An exposed row of hydrophobic side chains, bordered by charged and polar groups, posed the chemical problem at this site on an EF-hand domain-containing protein from Punica granatum. A binder had to cover the greasy face of a helix while accommodating the arginines and aspartates around it. The binder here was a nanobody of 126 residues. All structures and binding outcomes described below were computed, and none was measured.

Target sequence: MGHPKNLPESVAAAVMKKKIIKDHFRKFDQNGDGKLSLRELAMAFDRLGSTAPALRAIFAILKVDENHDGYISGHELDKLVEYVVERGYPVNDSLLN

Starting nanobody: QVQLQESGGGLVQAGGSLRLSCAASGNTSSIAGMGWYRQAPGKERELVASITVGGDTEYADSVKGRFTISRDNAKNTVYLQMNSLKPEDTAVYYCAALAVGPRGYGYNDFRAEFYWGQGTQVTVSS

Structure prediction before any mutation:
């Protein structure tokens, strides 16, 4: 099942944006263990163009970290993507690298 | 270590107000942010409001315009002013702090750790 051709254009664009953002955050998982630390989150938000990346990472952990271990991992990554979409970050060339 | 003590919960009629307090003690200089969470029976715990050490705030959509989080810098105390309360606001409210710093590792590795209060019941009757 490839791209869902019968979806409205806005839904298809939202799905693609979420995938691009998710892949962006995955790049900052330095050891590939599926966990993002506060530091890695701040670096990822800095690359997204956040003017306050450490602040954004703190809010993201407060909102998204369900098991409260100080990392974002597993399905929490999907919640992180939702948080990022709510903040309105644009998809740009830095996300595509 | 950080210790958190909530107060201010109780029973209130719909439309009423309550003010929750969360006093932090211990290694409070490590706190980067604090939040109020709530959990109704049979539901997942949800973030209601959060505030950073710098004073920036975020709110859940369901409470925007009704709840205000604030901080007394001198006392390491965070408040949640809850106005226009609704029955759906009924929950146990938990204060949490996100502490950041070395956890005995002693190096450039910043670790984030949550500390929790015991919870305070808020019940909003019709």
């Amino acid at each position: 099942m490839g791209h869902p051709k019968n979806l409205p254009e806005s839904v298809a664009a939202a799905v693609m944006k979420k995938k691009i953002i998710k892949d962006h955050f995955r790049k900052f998982d330095q050891n590939g263990d599926g966990k993002l630390s506060l530091r890695e989150l701040a670096m990822a938000f800095d690359r997204l163009g956040s003017t306050a990346p450490a602040l954004r990472a703190i809010f993201a952990i407060l909102k998204v970290d369900e098991n409260h271990d100080g990392y974002i991992s597993g399905h929490e990554l999907d919640k992180l993507v939702e948080y990022v979409v709510e903040r309105g970050y644009p998809v740009n060339d830095s996300l595509l690298n | 270590q950080v210790q958190l003590q909530e107060s201010g919960g109780g029973l209130v009629q719909a439309g009423g107000s309550l003010r929750l307090s969360c006093a932090a003690s211990g290694n409070t200089s490590s706190i980067a942010g604090m939040g109020w969470y709530r959990q109704a029976p049979g539901k997942e715990r949800e973030l209601v409001a959060s505030i950073t050490v710098g004073g920036d705030t975020e709110y859940a959509d369901s409470v925007k315009g009704r709840f205000t989080i604030s901080r007394d810098n001198a006392k390491n105390t965070v408040y949640l002013q809850m106005n226009s309360l609704k029955p759906e606001d009924t929950a146990v409210y938990y204060c949490a702090a996100l502490a950041v710093g070395p956890r005995g590792y002693g190096y450039n590795d910043f670790r984030a750790e949550f500390y929790w209060g015991q919870g305070t019941q808020v019940t909003v009757s019709s």

Residues are numbered sequentially along each chain, not by an antibody convention. In the starting model, the nanobody's CDR2 loop covered target L55 and F59, while CDR3 lay across target L38, I58, I61 and L62 and reached the adjoining loop. Every mutation was made in the nanobody, and each variant was compared with the parent sequence, the best design up to that point.

## Variant 1

T57->V/A112->T changed two peripheral residues: T57 grazed target F59, and A112 grazed target D69 and G70. The predicted effect on binding was a severe impairment. No reliable pose emerged, so contacts could not explain the loss or assign it to either mutation. The starting design remained the parent sequence.

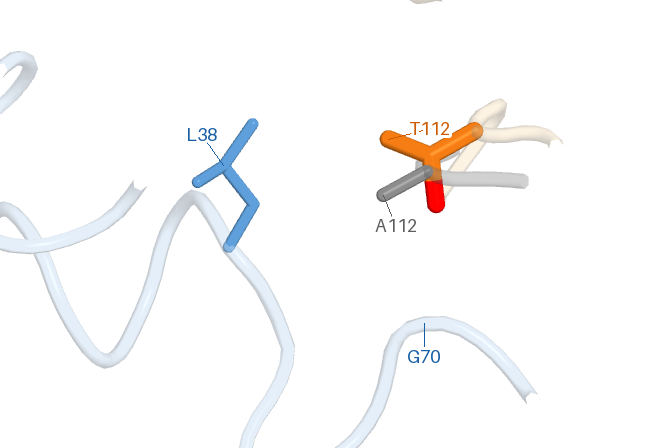
A112->T is laid onto the parent's pose near target L38 and G70, with the old side chain gray, the new one orange and target residues blue. In every panel, a dashed line is a polar contact in that particular model; only those that persist from model to model count as bonds in the text.

## Variant 2

F110->Y/F114->W altered two aromatic residues in CDR3. F110 brushed target R39, while F114 rested against target I61, L62, D65 and H68. According to the prediction, the pair made the nanobody better at holding the target, and this variant became the parent sequence.

Y110 settled against target L38 and R39. W114 kept the old contacts and added a hydrogen bond to target D65, although binder R111 lost its bond to target Y71. Both new rings carry a polar group, which plausibly suited this boundary between hydrophobic and charged surface.

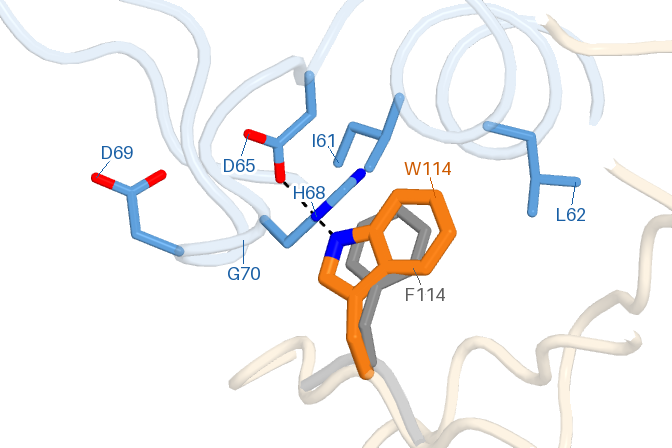
F114->W is shown with target I61, L62, D65 and H68.

## Variant 3

M34->S/A112->V replaced a CDR1 methionine that lightly touched target L62 and the alanine beside target D69 and G70. With this pair, modelled binding rose, and both mutations were carried forward.

S34 remained marginal, whereas V112 packed against target L38 and G70. Added hydrophobic contact was a likely reason, and would fit the poor showing of the similarly shaped but polar threonine in variant 1. Neither substitution at 112 was tested alone, however.

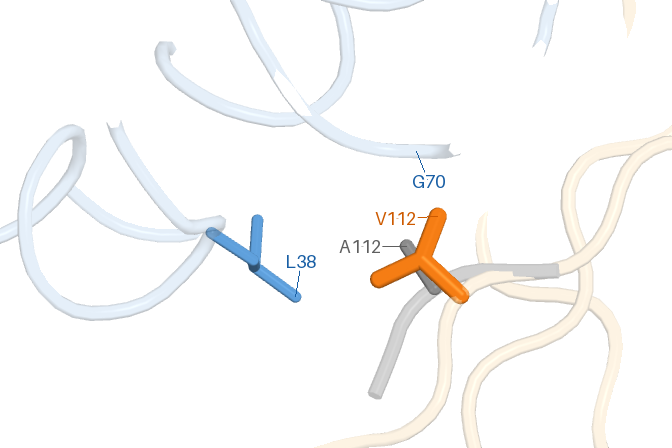
A112->V is shown beside target L38 and G70.

## Variant 4

In Y107->S/N108->P, the tyrosine had no lasting target contact and the asparagine only skimmed target R39. The computed result was a probable wash, so the parent sequence stayed. S107 and P108 were as uninvolved as their predecessors, suggesting that this stretch of CDR3 contributed little directly.

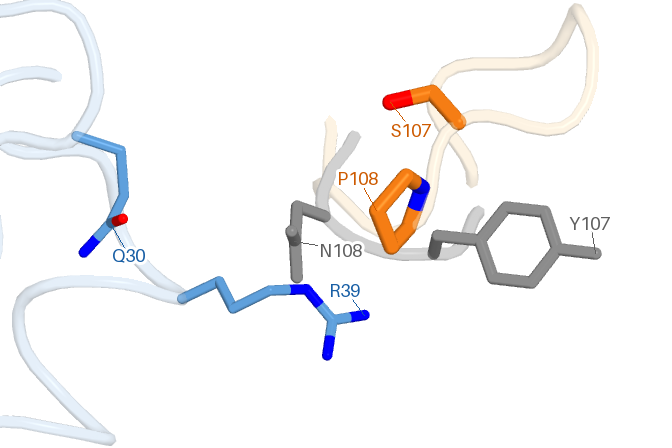
Y107->S/N108->P is shown with target Q30 and R39.

## Variant 5

G33->L/Y107->D added a side chain to a CDR1 glycine that just reached target I58 and L62, and a charge at noncontacting position 107. The prediction made this nanobody much worse at holding the target, and it was discarded.

It had no dependable pose. Since position 107 had already accepted serine, the likelier cause was leucine crowding the target helix, though the new charge could not be excluded.

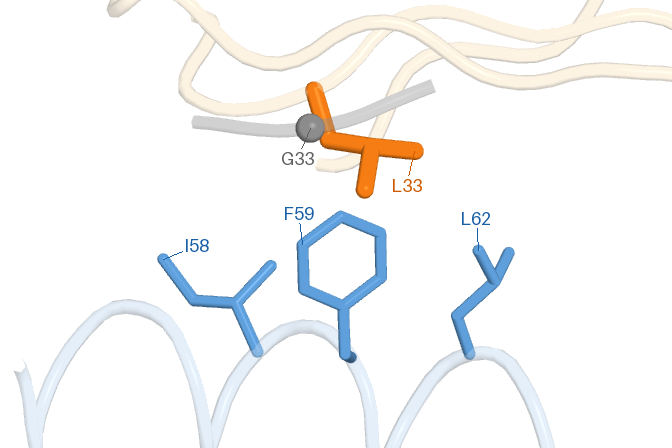
G33->L is shown with target I58, F59 and L62.

## Variant 6

G33->V/I51->M/L98->I/N108->Y involved all three CDRs. L98 lay against target I58, I61 and L62, while G33 grazed target I58 and L62, I51 target F59, and N108 target R39. Modelled binding dropped sharply, and the parent sequence was kept.

No trustworthy pose was available to separate the four effects. A second setback with a larger residue at 33 suggested that space there was tight, but isoleucine's different branching at 98 could also have disturbed packing.

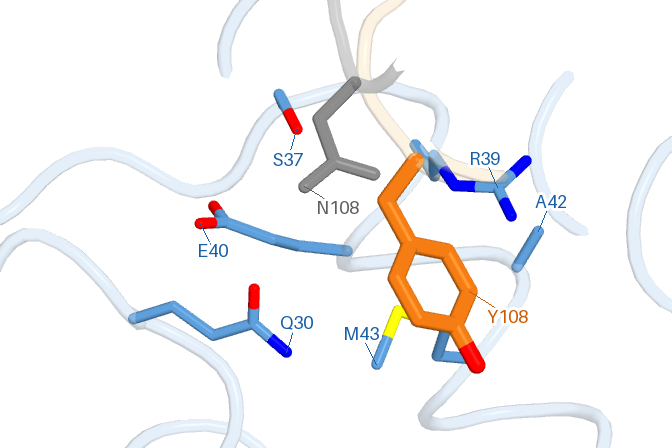
N108->Y is laid onto the parent's pose near target Q30, S37, R39 and E40.

## Variant 7

E58->V/L98->F changed two well-connected residues. E58 formed salt bridges with target R56 and R87, hydrogen-bonded to target Y83 and leaned on target F59, while L98 covered target I58, I61 and L62. The computed verdict was a large impairment, and neither mutation was kept.

The nanobody could not be placed with confidence. Valine cannot replace a carboxylate between two arginines, and phenylalanine may have been too bulky against the helix, so either could have been responsible.

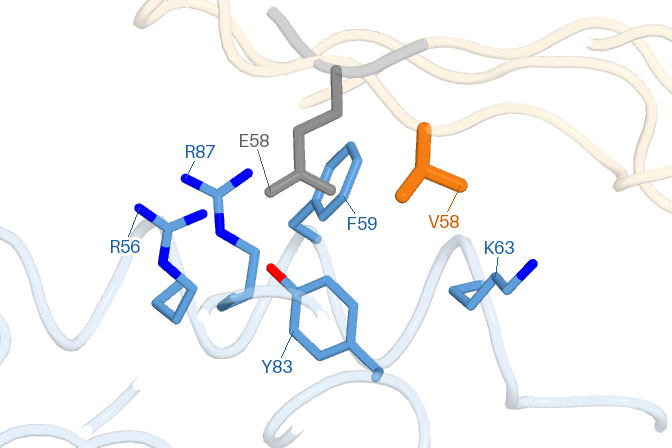
E58->V is shown with target R56, F59, Y83 and R87.

## Variant 8

N108->P/R111->I replaced the asparagine skimming target R39 and an arginine that no longer had a steady partner. By the prediction, the nanobody held the target no better or worse, and the parent sequence stood.

P108 made a backbone hydrogen bond to target R39, and I111 made no lasting contact. A hydrogen bond at the rim competes with water, which may explain why this one brought no evident gain.

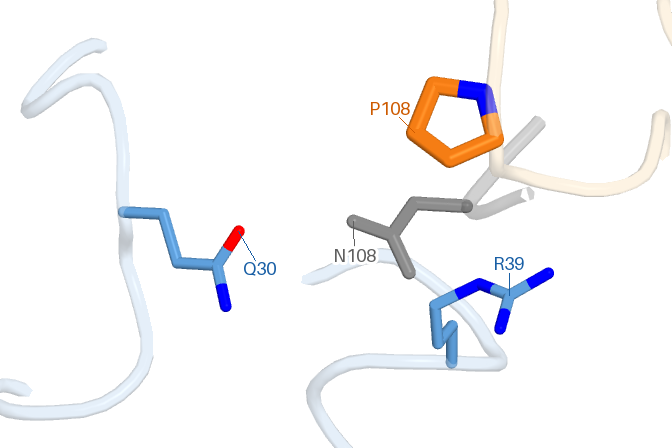
N108->P is shown with target Q30 and R39.

## Variant 9

V53->P/G55->S/A99->T/N108->P changed residues in CDR2 and CDR3. V53 brushed target L55 and N108 brushed target R39, while G55 and A99 had no persistent contacts. Binding rose in the model, making this variant the parent sequence.

The contacts did not explain the gain: P108 still only brushed target R39, and the other three had no steady partners. Proline and the removal of glycine both restrict a backbone, so the loops may have been better held in their binding shape. N108->P had appeared in two neutral variants and seemed unlikely to account for the gain alone.

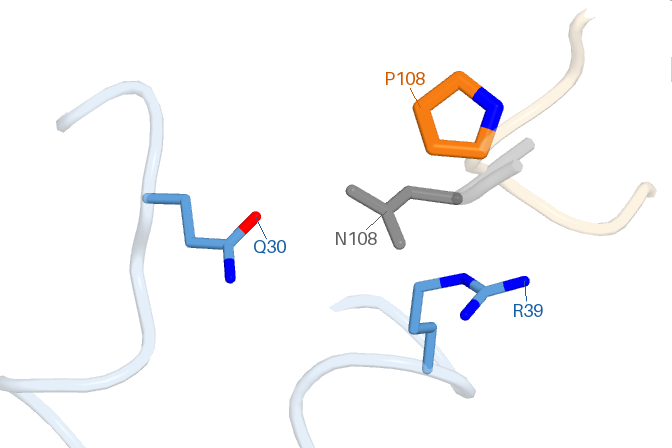
N108->P is shown near target Q30 and R39.

## Variant 10

In T52->F/D56->V/L98->P/V112->T, the first two residues had covered target L55 and F59, L98 had met target I58, I61 and L62, and V112 had met target L38 and G70. A major impairment was predicted, and the variant was set aside.

No convincing pose remained. Crowding at 52, a distorted backbone at 98 and polarity at 112 were all plausible causes. Both variants carrying T112 had fared badly, though always alongside other mutations.

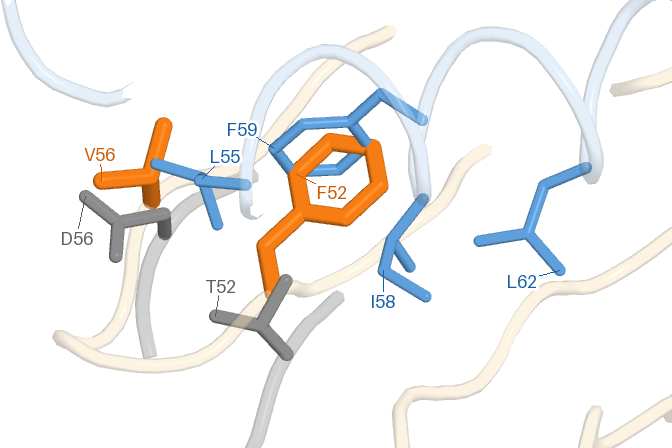
T52->F/D56->V is laid onto the parent's pose beside target L55, I58, F59 and L62.

## Variant 11

D56->L/P108->N replaced the aspartate lying on target L55 and F59 and reverted the proline grazing target R39. According to the prediction, the nanobody's hold was about the same, so the parent sequence was retained.

Both new residues kept the old contacts. Leucine might seem the natural partner for this hydrophobic patch, but position 56 was perhaps exposed enough for aspartate to touch it while keeping its charge in water.

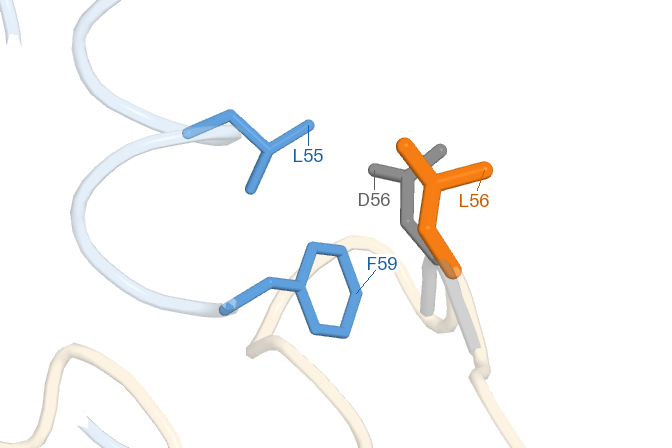
D56->L is shown with target L55 and F59.

## Variant 12

R103->A/Y107->S shortened two CDR3 side chains. In the parent sequence, R103 hydrogen-bonded to target Y71, and Y107 had no regular partner. Modelled binding held steady, and the mutations were not adopted. Neither new residue maintained a target contact, which suggested that the bond to target Y71 was dispensable.

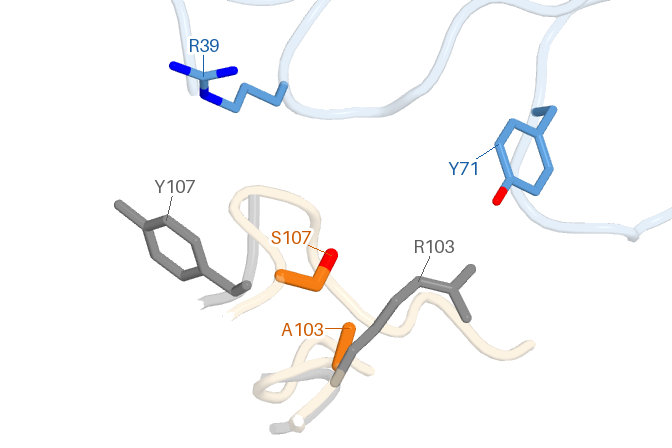
R103->A/Y107->S is shown with target R39 and Y71.

## Variant 13

G33->V/S34->V/E58->V/W114->I introduced four branched hydrophobic residues. G33 and S34 had lightly touched the target helix, E58 had engaged target R56, F59, Y83 and R87, and W114 had spanned target I61, L62, D65 and H68. The computed outcome was a steep impairment, leaving the parent sequence in place.

The pose was uncertain. G33->V and E58->V had each appeared in an earlier setback, and isoleucine could not supply tryptophan's hydrogen bond, so several losses may have combined.

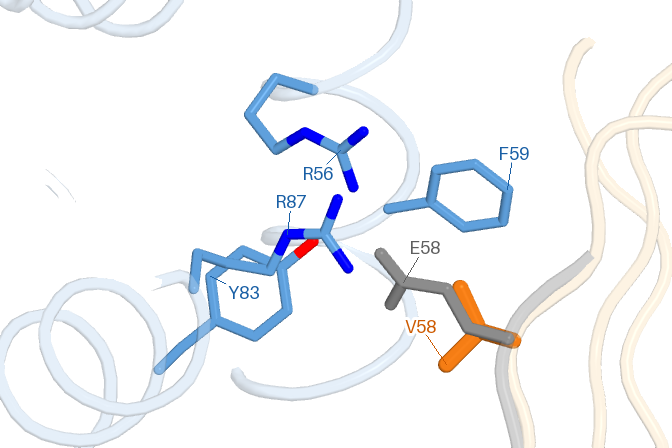
E58->V is laid onto the parent's pose among target R56, F59, Y83 and R87.

## Variant 14

G101->T/Y105->P altered two CDR3 residues without stable target contacts. The prediction left the nanobody neither better nor worse at holding the target, and the parent sequence continued. T101 and P105 also stayed out of contact. Restricting the backbone was apparently not a benefit everywhere.

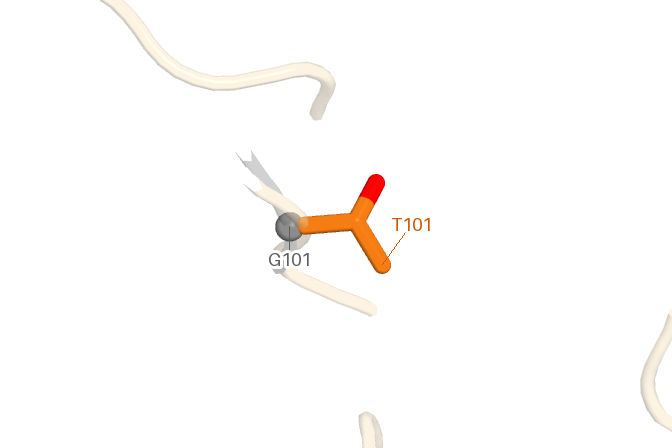
G101->T is shown with no target residue close enough to draw.

## Variant 15

T57->E/Y107->R placed charges at a position grazing target F59 and at one without steady contact. Predicted binding stayed level, and the parent sequence was unchanged.

E57 still grazed target F59, and R107 found no partner, so both charges probably faced water. Threonine was thus apparently not essential at 57, although valine there could still have contributed to the loss in variant 1.

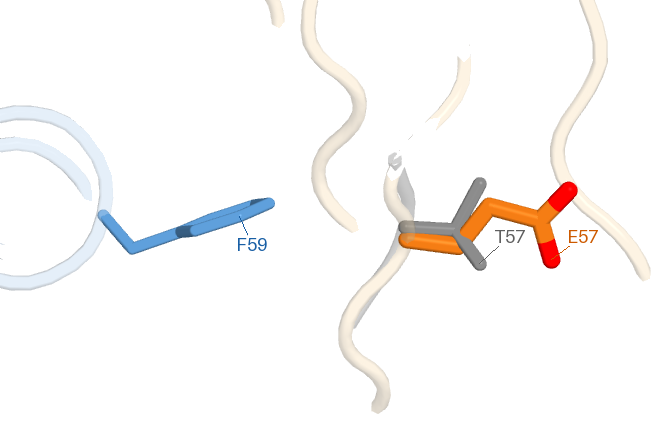
T57->E is shown beside target F59.

## Variant 16

S34->M/W114->M reverted the serine near target L62 and replaced the tryptophan that covered target I61, L62, D65 and H68. The modelled effect was a large impairment, and the variant was dropped.

M34 touched target L62 only lightly, as serine had. M114 retained target L62 and H68 but lost I61 and D65, including the hydrogen bond. Losing the broad ring was the likeliest explanation, though restoring M34 may also have undone part of variant 3's gain.

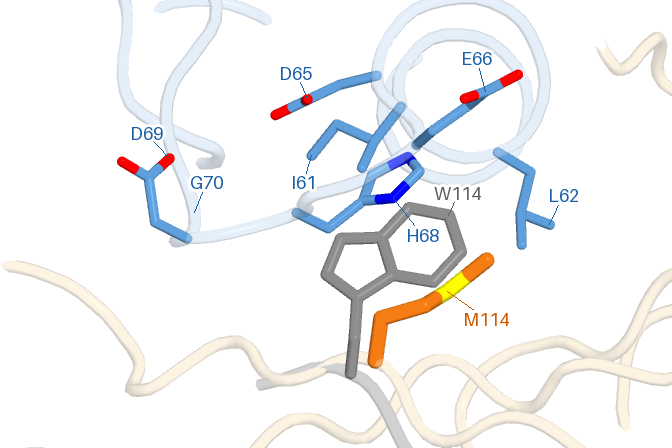
W114->M is shown with target I61, L62, D65 and H68.

## Variant 17

S50->T/D56->S changed two CDR2 residues resting on target F59, with D56 also meeting target L55. The nanobody was predicted to hold the target about as well as before, so the parent sequence remained.

T50 additionally reached target L62, S56 kept the old contacts, and binder P108 settled against target R39. These additions were presumably too small to matter, or were offset elsewhere.

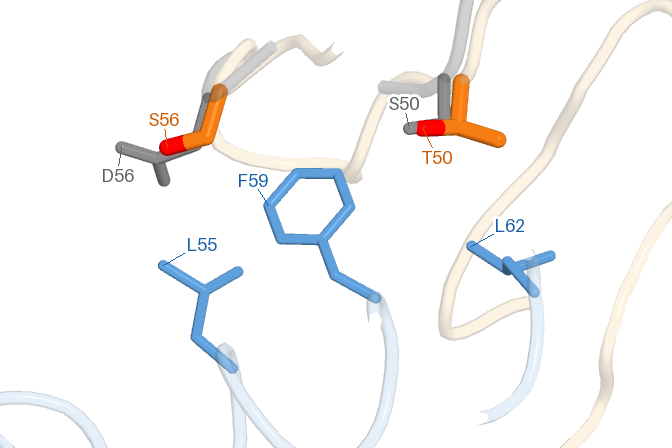
S50->T/D56->S is shown with target L55, F59 and L62.

## The resulting design

Variant 9 was the best overall, with predicted binding far better than that of the starting nanobody. It carried M34->S/V53->P/G55->S/A99->T/N108->P/F110->Y/A112->V/F114->W, and its interface was modelled with confidence.

Final nanobody: QVQLQESGGGLVQAGGSLRLSCAASGNTSSIAGSGWYRQAPGKERELVASITPGSDTEYADSVKGRFTISRDNAKNTVYLQMNSLKPEDTAVYYCAALTVGPRGYGYPDYRVEWYWGQGTQVTVSS

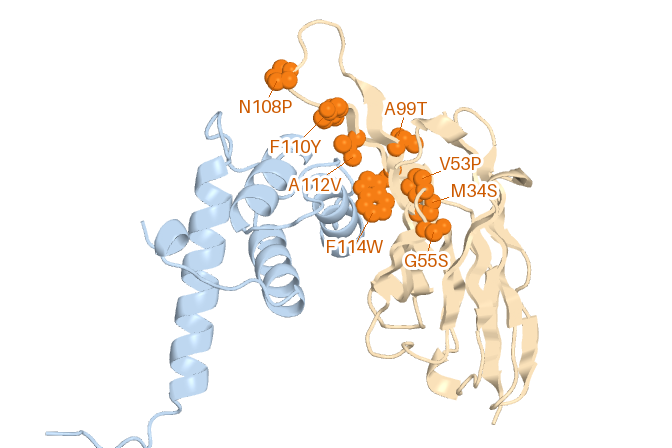
The final complex is shown with the target pale blue, the binder pale orange and side chains that differ from the start as orange spheres.

The predictions favored a binder that covered the target's hydrophobic helix and met the polar groups at either end. At one end, that meant tryptophan at binder position 114, spanning target I61, L62 and H68 and bonding to D65. At the other, it meant glutamate at binder position 58, paired with target R56, R87 and Y83. Between them, the favored designs kept binder L98 on target I58, I61 and L62, and small side chains at 50 and 52 against target F59. Nearby, binder V100, Y110 and V112 gathered around target L38.

Binder positions 56, 107 and 108 each accepted several kinds of side chain, and extra peripheral contacts did not reliably help. Because mutations always came in groups, the warnings were inferences: the predictions argued against adding bulk at binder G33, removing the carboxylate of E58, reshaping L98, placing threonine at 112 or trading W114 for a nonaromatic side chain.